Side-chain replacements in a minibinder against a head-tail adaptor protein

The target was a head-tail adaptor protein from Thermomonosporaceae: MLGPHTVTVRRPAGRDGWGNTVAGAAETPVPGCFWQPVSTDEQLNAADTVTVVARVFMPPAADVKATDRIRFEGRDYAIEGRPELHHTPAGPHHYEVNLKEIEG

The starting design was a helical minibinder of 75 residues: MSREESLLEFLRALRRELERVARLPRAEARREFEEVIGDYELAQSIARDFRDSPRVRREMRRAARIVRRIRRKIR

Predicted complex (target, then binder):
């Protein structure tokens, strides 16, 4: 069941070492997510070059990669680090995905 | 959306799901509860930051009451 939010996973086109497209770009809506802005305290503690502004908890079946963008409420975010799969005794429970502002 | 509103939306969805599980026959409720308890534990973890929010406290109490009811049923 996880949560009531839908995010869109935006996957960039796949490219070879020459810049040629080898897989088309894709956009996939992912229901069942839980979107959570990051607290002011957490943002202040990350006073270096990277600031996580939100975290999204996604169902374990979600197809999400570190190179994807996440769209929510009309805004796009980059993923910080890698999506991390969390377990409970019942098995895989959710991905935890840290999000940052897109630069430039 | 704010951190508090985001959590409240999650808690309301969680409460609806807990209410559904509470109405299931015992064997089904046991299976479904194994999945939903993880959602409840995530909510508890985040709610620690909102101890001063009456709305969050109320939703947490409502969810906790249903969880206790389900546990008694599936014992």
């Amino acid at each position: 069941m996880l949560g009531p939010h839908t995010v869109t996973v935006r996957r960039p086109a796949g490219r070879d070492g020459w810049g040629n497209t080898v897989a088309g770009a894709a956009e996939t809506p992912v229901p069942g997510c839980f979107w959570q802005p990051v607290s002011t305290d957490e943002q202040l503690n990350a006073a270096d070059t990277v600031t996580v502004v939100a975290r999204v908890f996604m169902p374990p079946a979600a197809d999400v990669k570190a190179t994807d963008r996440i769209r929510f409420e009309g805004r796009d975010y980059a993923i910080e680090g890698r999506p991390e799969l969390h377990h409970t005794p019942a098995g895989p429970h959710h991905y935890e995905v840290n999000l940052k502002e897109i630069e430039g | 959306m704010s951190r508090e509103e985001s959590l409240l939306e999650f808690l309301r969805a969680l409460r609806r799901e807990l209410e559904r599980v509470a109405r299931l026959p015992r064997a089904e409720a046991r299976r479904e509860f194994e999945e939903v308890i993880g959602d409840y534990e995530l909510a508890q973890s985040i709610a620690r930051d909102f101890r001063d929010s009456p709305r969050v406290r109320r939703e947490m109490r409502r969810a906790a009451r249903i969880v206790r009811r389900i546990r008694r049923k599936i014992r």

The binder's first two helices faced a site comprising the target's N-terminal residues, the stretch from Phe34 to Ser39, and Phe57, Phe72, Glu73 and His93. All structures and effects on binding described here were computed, and none was measured.

The first trial, S6T+F10Y, changed a serine hydrogen-bonded to the target's Trp35 backbone and a phenylalanine resting against its Leu2, Gly3, Pro4 and Phe34. By the model's reckoning, the variant bound far more weakly than the starting design. It could not be placed reliably. Either the added methyl or the added hydroxyl may have crowded a close fit.

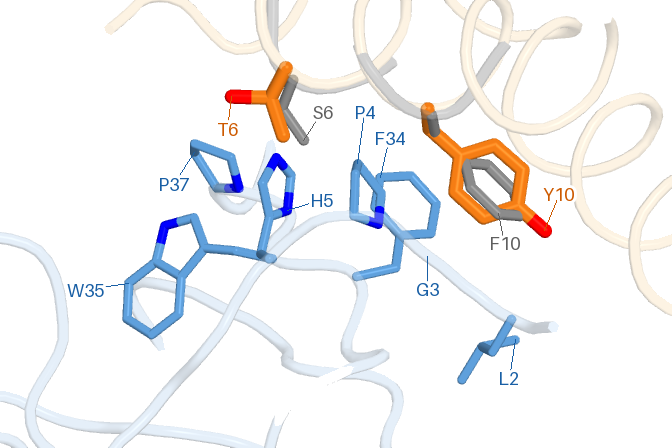
S6T+F10Y overlaid on the earlier pose near target Pro4, Phe34 and Trp35, with old side chains gray, new ones orange and target residues blue. These views use one predicted model apiece and draw its polar contacts as dashes; the description keeps to bonds found in a majority of the models.

In R3L+E9Y, the original Arg3 had hydrogen-bonded to target Gln36 and Pro37 and lain against Ser39, while Glu9 had hydrogen-bonded to target His5. Predicted binding dropped sharply. No dependable pose emerged, perhaps because leucine lacks arginine's reach and polar tip, though the tyrosine could also have been responsible.

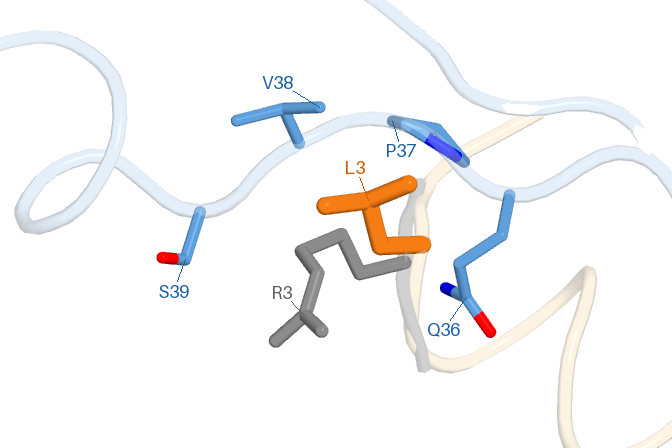
R3L overlaid on the earlier pose beside target Gln36, Pro37 and Ser39.

M1N+D39T replaced the binder's Met1, which lay against target His5, Phe72 and Glu73, and Asp39, which touched target Met1 and hydrogen-bonded to Leu2 and His93. The change boosted modelled binding, and the variant became the current lead. Asn1 made no lasting contact, and Arg3 lost its bond to target Gln36. Thr39 kept the His93 bonds and still touched Leu2. An uncharged side chain may have suited that partly hydrophobic spot, although neither replacement was tested alone.

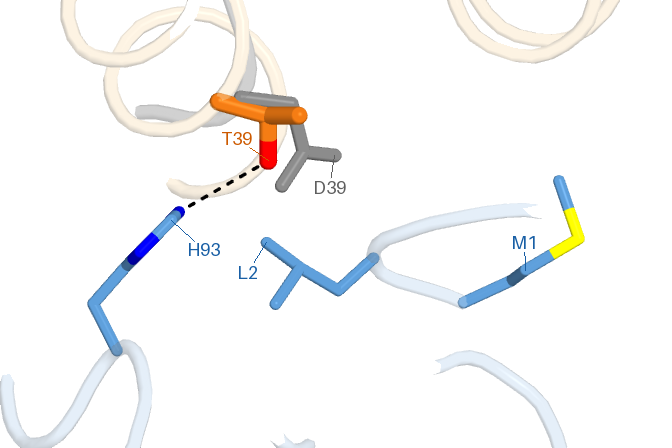
D39T with target Met1, Leu2 and His93.

A13V+L42N altered Ala13, next to target Pro4, and Leu42, next to target Phe57. The variant's expected affinity was far lower than the current lead's. Its position on the target was uncertain. An amide facing an aromatic ring probably sacrificed hydrophobic contact, and valine is also less favorable in a helix than alanine.

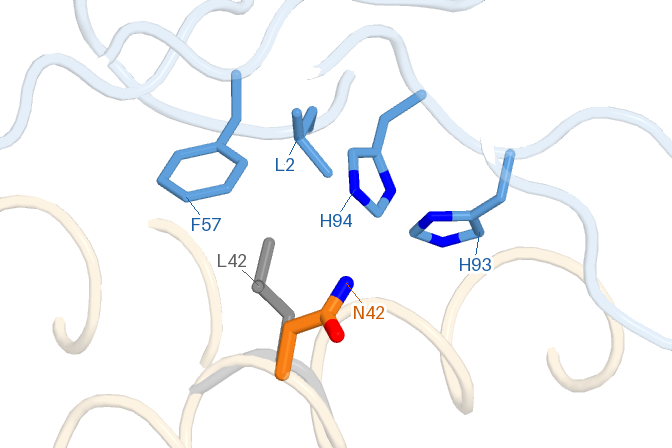
L42N overlaid on the earlier pose near target Phe57 and His94.

R3G+E9K returned to Arg3, in contact with target Pro37 and Ser39, and Glu9, the partner of target His5. The model judged this a much weaker binder than the current lead and found no convincing pose. Glycine removed a side chain and may have loosened the helix, while lysine reversed a charge, so the cause remained ambiguous.

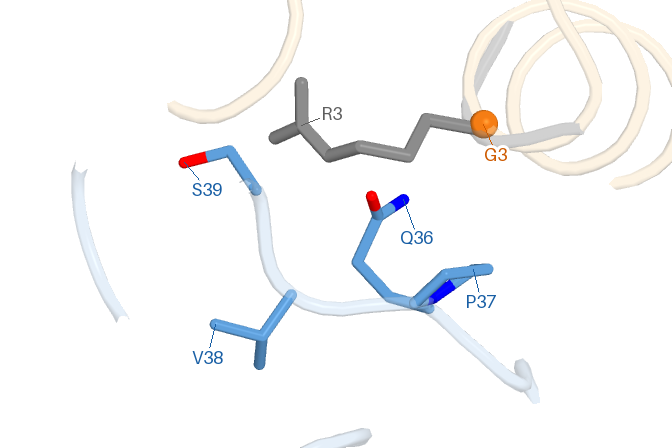
R3G overlaid on the earlier pose beside target Pro37 and Ser39.

G38N added a side chain where glycine had only grazed target Thr88 and His93. Computed binding fell steeply. Asn38 touched both residues and hydrogen-bonded to Thr88, but the backbone bond from the binder's Glu35 to target His93 disappeared. The added bulk probably disturbed the second helix's close approach.

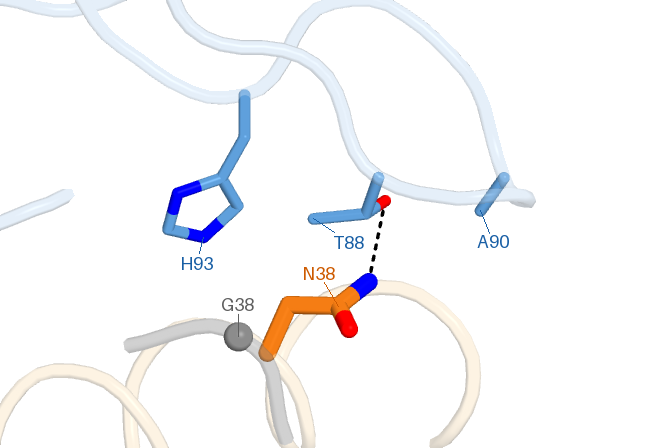
G38N with target Thr88, Ala90 and His93.

E9Y+F10Y changed Glu9, bonded to target His5, and Phe10, seated against target Gly3, Pro4 and Phe34. Introduced into the current lead, the pair severely impaired predicted binding. No trustworthy pose resulted. A hydroxyl at position 10 may have fitted poorly on this nonpolar patch, but both tyrosines had appeared only in unfavorable pairs.

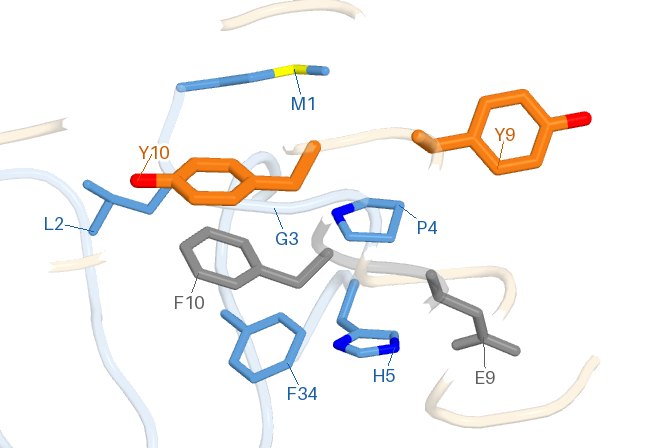
E9Y+F10Y near target Gly3, Pro4, His5 and Phe34.

S6Q+E35P replaced Ser6, bonded to the target's Trp35 backbone, and Glu35, whose own backbone bonded to target His93. Predicted affinity was far below that of the current lead. Gln6 gave up Trp35 to touch target Pro37 and hydrogen-bond to His5, while Pro35 retained the His93 bond. Losing the short serine link may have mattered, as may the strain of proline in a helix.

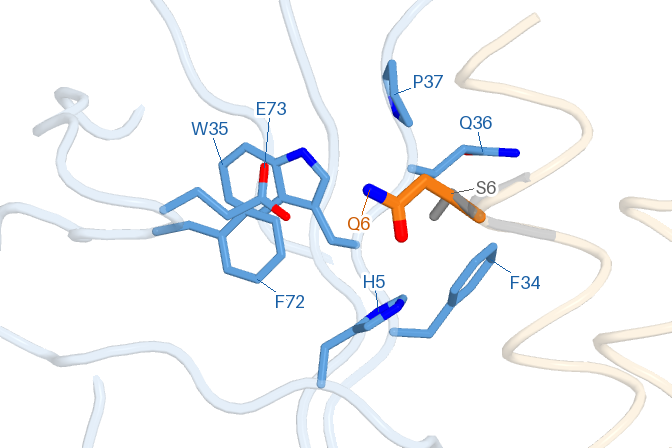
S6Q among target His5, Trp35 and Pro37.

S6Q+L42F again changed the serine bonded to target Trp35, this time with the leucine beside target Phe57. In the model, the variant was a far weaker binder than the current lead. Gln6 behaved as before, and Phe42 reached target Phe34, Phe57 and His94. However, the binder's Ile46 lost target Phe57 and its Glu35 lost His93, suggesting that the larger side chains shifted the second helix.

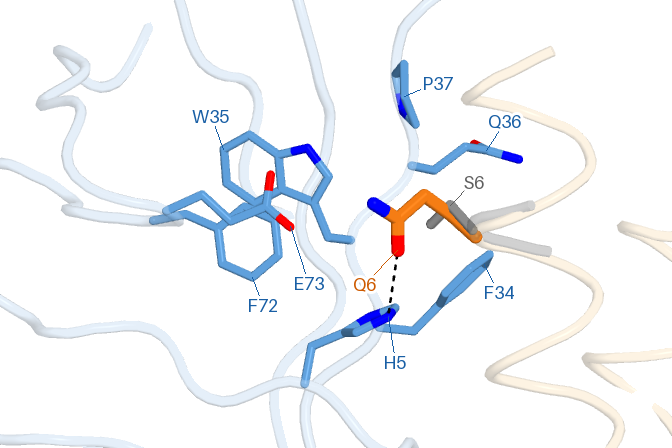
S6Q with target His5, Phe34, Trp35 and Pro37.

A13H enlarged the alanine that touched target Pro4. Predicted binding rose, and this variant became the current lead. His13 lay against target Gly3 and Pro4 and hydrogen-bonded to the target's Met1 backbone. Its ring apparently offered both a flat surface and a polar group within reach of the N-terminus, neither of which alanine or valine could supply.

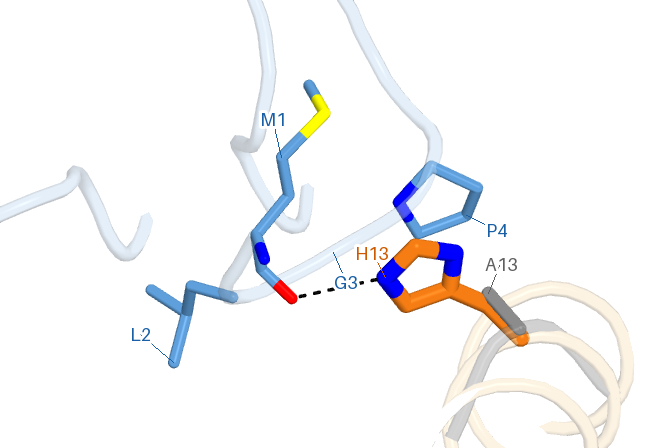
A13H with target Met1, Gly3 and Pro4.

E9N+F10M revisited Glu9, bonded to target His5, and Phe10, against target Gly3, Pro4 and Phe34. The change greatly weakened modelled binding. The binder adopted a different pose, with Asn9 skimming target Gln36 and Met10 against Phe34 and Phe57. Phenylalanine's rigid, nonpolar ring may have helped hold the original orientation, though Asn9 could have contributed to the shift.

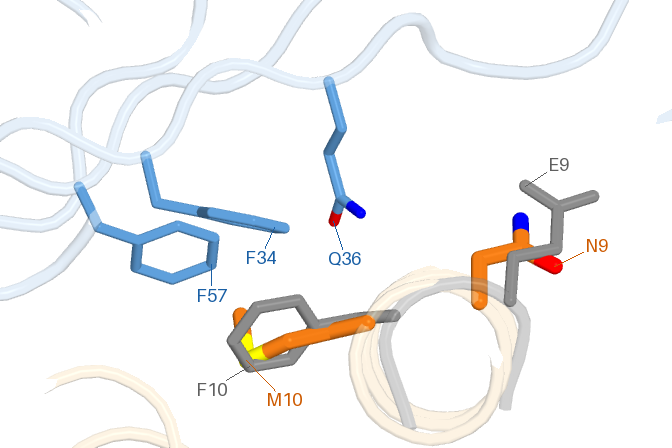
E9N+F10M near target Phe34, Gln36 and Phe57, with the old binder overlaid on the new pose.

N1M+E35Y restored methionine in place of Asn1, which had no stable contact, and replaced Glu35, whose backbone bonded to target His93. Expected affinity was higher, making this the current lead. The binder's Met1 again met target His5, Phe72 and Glu73. Tyr35 kept the backbone bond, added one to the His93 backbone, and lay against His93 and target Pro60. Either gain in covered surface could have helped.

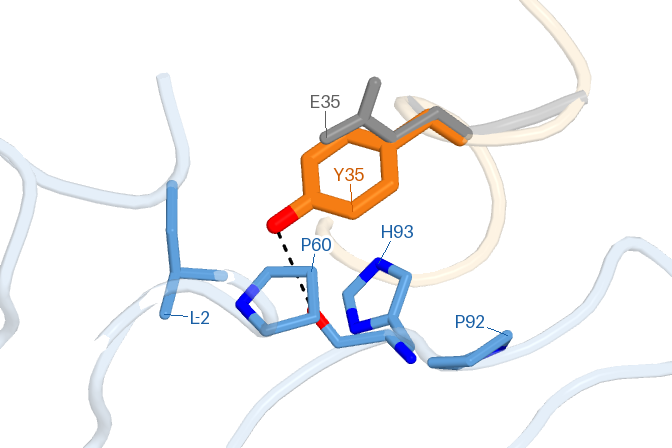
E35Y with target Pro60, Pro92 and His93.

S2T+V56I changed Ser2, which brushed target Pro37, and Val56, which had no persistent target contact. By the model's estimate, the variant bound about as well as the current lead, which was retained. Thr2 still only brushed Pro37 and Ile56 stayed clear, so both conservative changes probably lay too far out to matter.

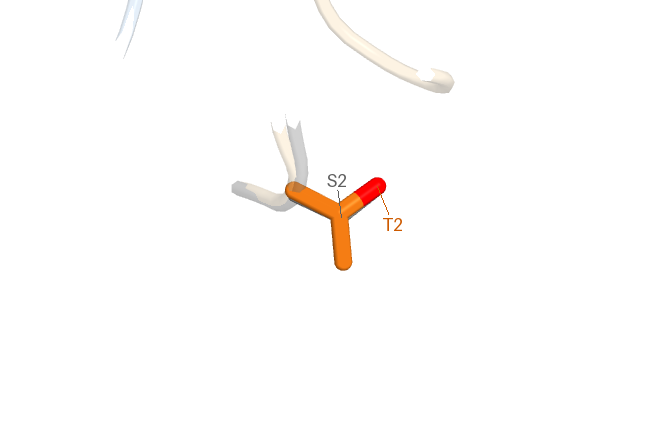
S2T, with no target residue close enough to be drawn.

L7H+F50N replaced Leu7, at the fringe of target Phe34 and Gln36, and Phe50, a loop residue off the interface. Computed binding held roughly steady, and the pair was not kept. His7 grazed Phe34 and Asn50 remained uninvolved. The binder's Arg3 gained contact with target Gln36 while its Phe10 lost Gly3, apparently minor adjustments.

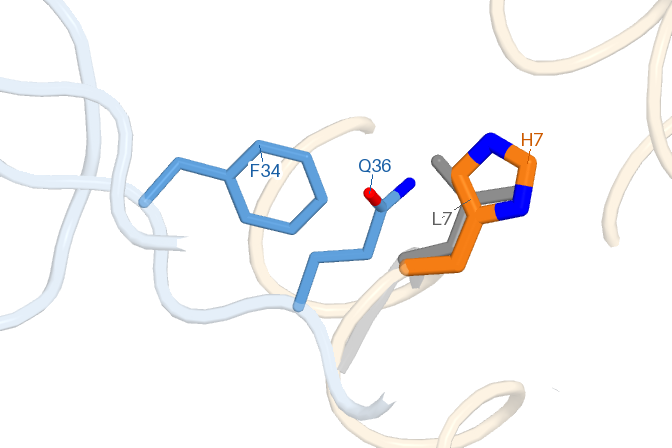
L7H beside target Phe34 and Gln36.

E9Q+Y35D changed Glu9, bonded to target His5, and Tyr35, against target Pro60 and His93. The pair hardly altered predicted binding and was not adopted. Gln9 preserved the His5 bond, while Asp35 kept only the backbone bond to His93. The tyrosine ring therefore looked dispensable, unless glutamine had offset its loss.

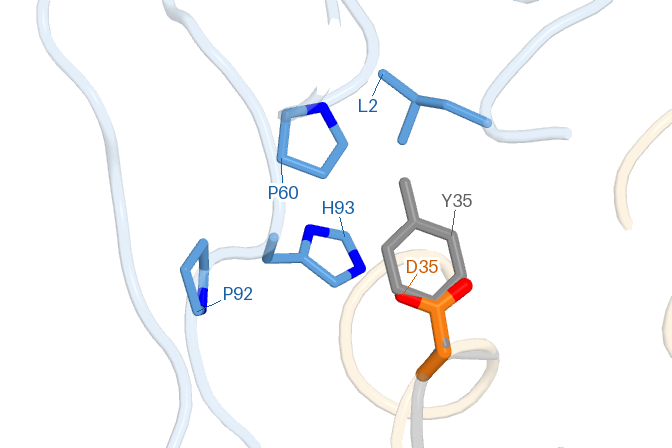
Y35D near target Pro60, Pro92 and His93.

E9A trimmed the glutamate bonded to target His5. Modelled affinity was about the same, and the current lead stood. Ala9 made only faint contact with target Pro4 and His5, so the hydrogen bond seemed to contribute little. This pointed toward Arg3 and Phe10 in the earlier paired losses, without clearing tyrosine, lysine or asparagine at position 9.

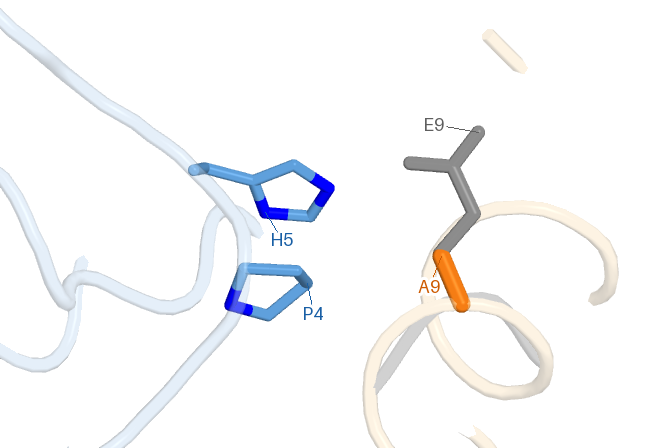
E9A with target Pro4 and His5.

E34Q neutralized a glutamate at the edge of target Thr88 and Ala90. The model rated the variant about equal to the current lead, which remained in place. Gln34 just reached Ala90, suggesting that charge mattered little at this rim.

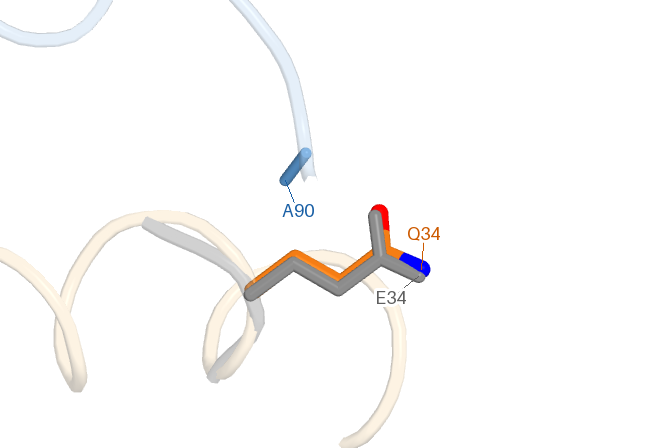
E34Q beside target Ala90.

E17D shortened a glutamate that lightly touched the target's Met1. Predicted binding stayed about level, and the replacement was not kept. Asp17 made similarly slight contact, but the binder's His13 lost its bond to target Met1. His13's benefit may therefore have owed more to its ring contacts than to that bond.

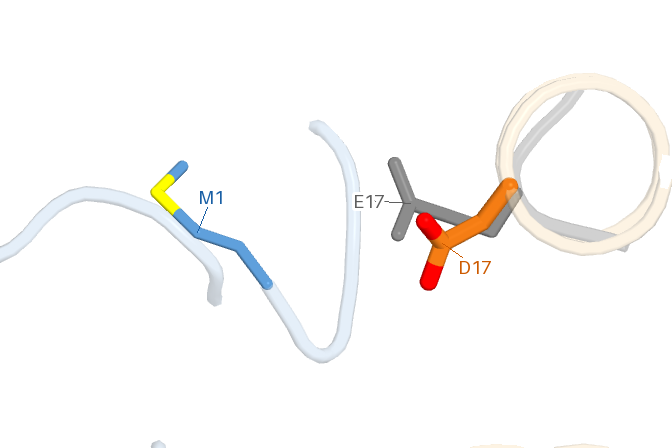
E17D beside target Met1.

The best design carried A13H+E35Y+D39T, with its original Met1 restored. It had a confidently modelled interface and was predicted to bind far better than the starting design: MSREESLLEFLRHLRRELERVARLPRAEARREFEYVIGTYELAQSIARDFRDSPRVRREMRRAARIVRRIRRKIR

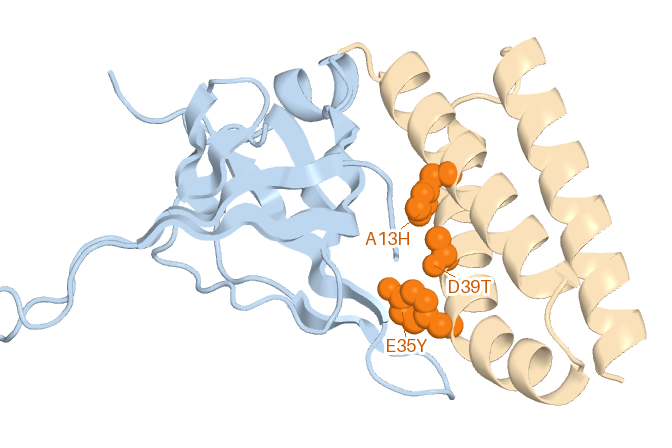
The final complex, with the target pale blue, the binder pale orange and side chains that differ from the start as orange spheres.

Overall, the predictions favored nonpolar binder side chains over the target's Phe34 and Phe57, supplied by Phe10, Leu42 and Ile46, and a histidine at position 13 against target Gly3 and Pro4. Along the target's Trp35 to Ser39, they favored a small Ser6 and a long, polar Arg3. Near target His93, they favored Gly38, Thr39 and an intact backbone bond from position 35, where tyrosine was acceptable but not clearly needed. The binder's Met1 covered target Phe72, though its separate value was unresolved. Positions 2, 7, 17, 34, 50 and 56 tolerated the replacements tried, and position 9 accepted alanine or glutamine.

The clearest thing to avoid was asparagine in place of Gly38, which lowered predicted binding despite adding contacts. The predictions also disfavored enlarging Ser6 or replacing Arg3, Phe10 or Leu42, although that evidence came entirely from paired replacements.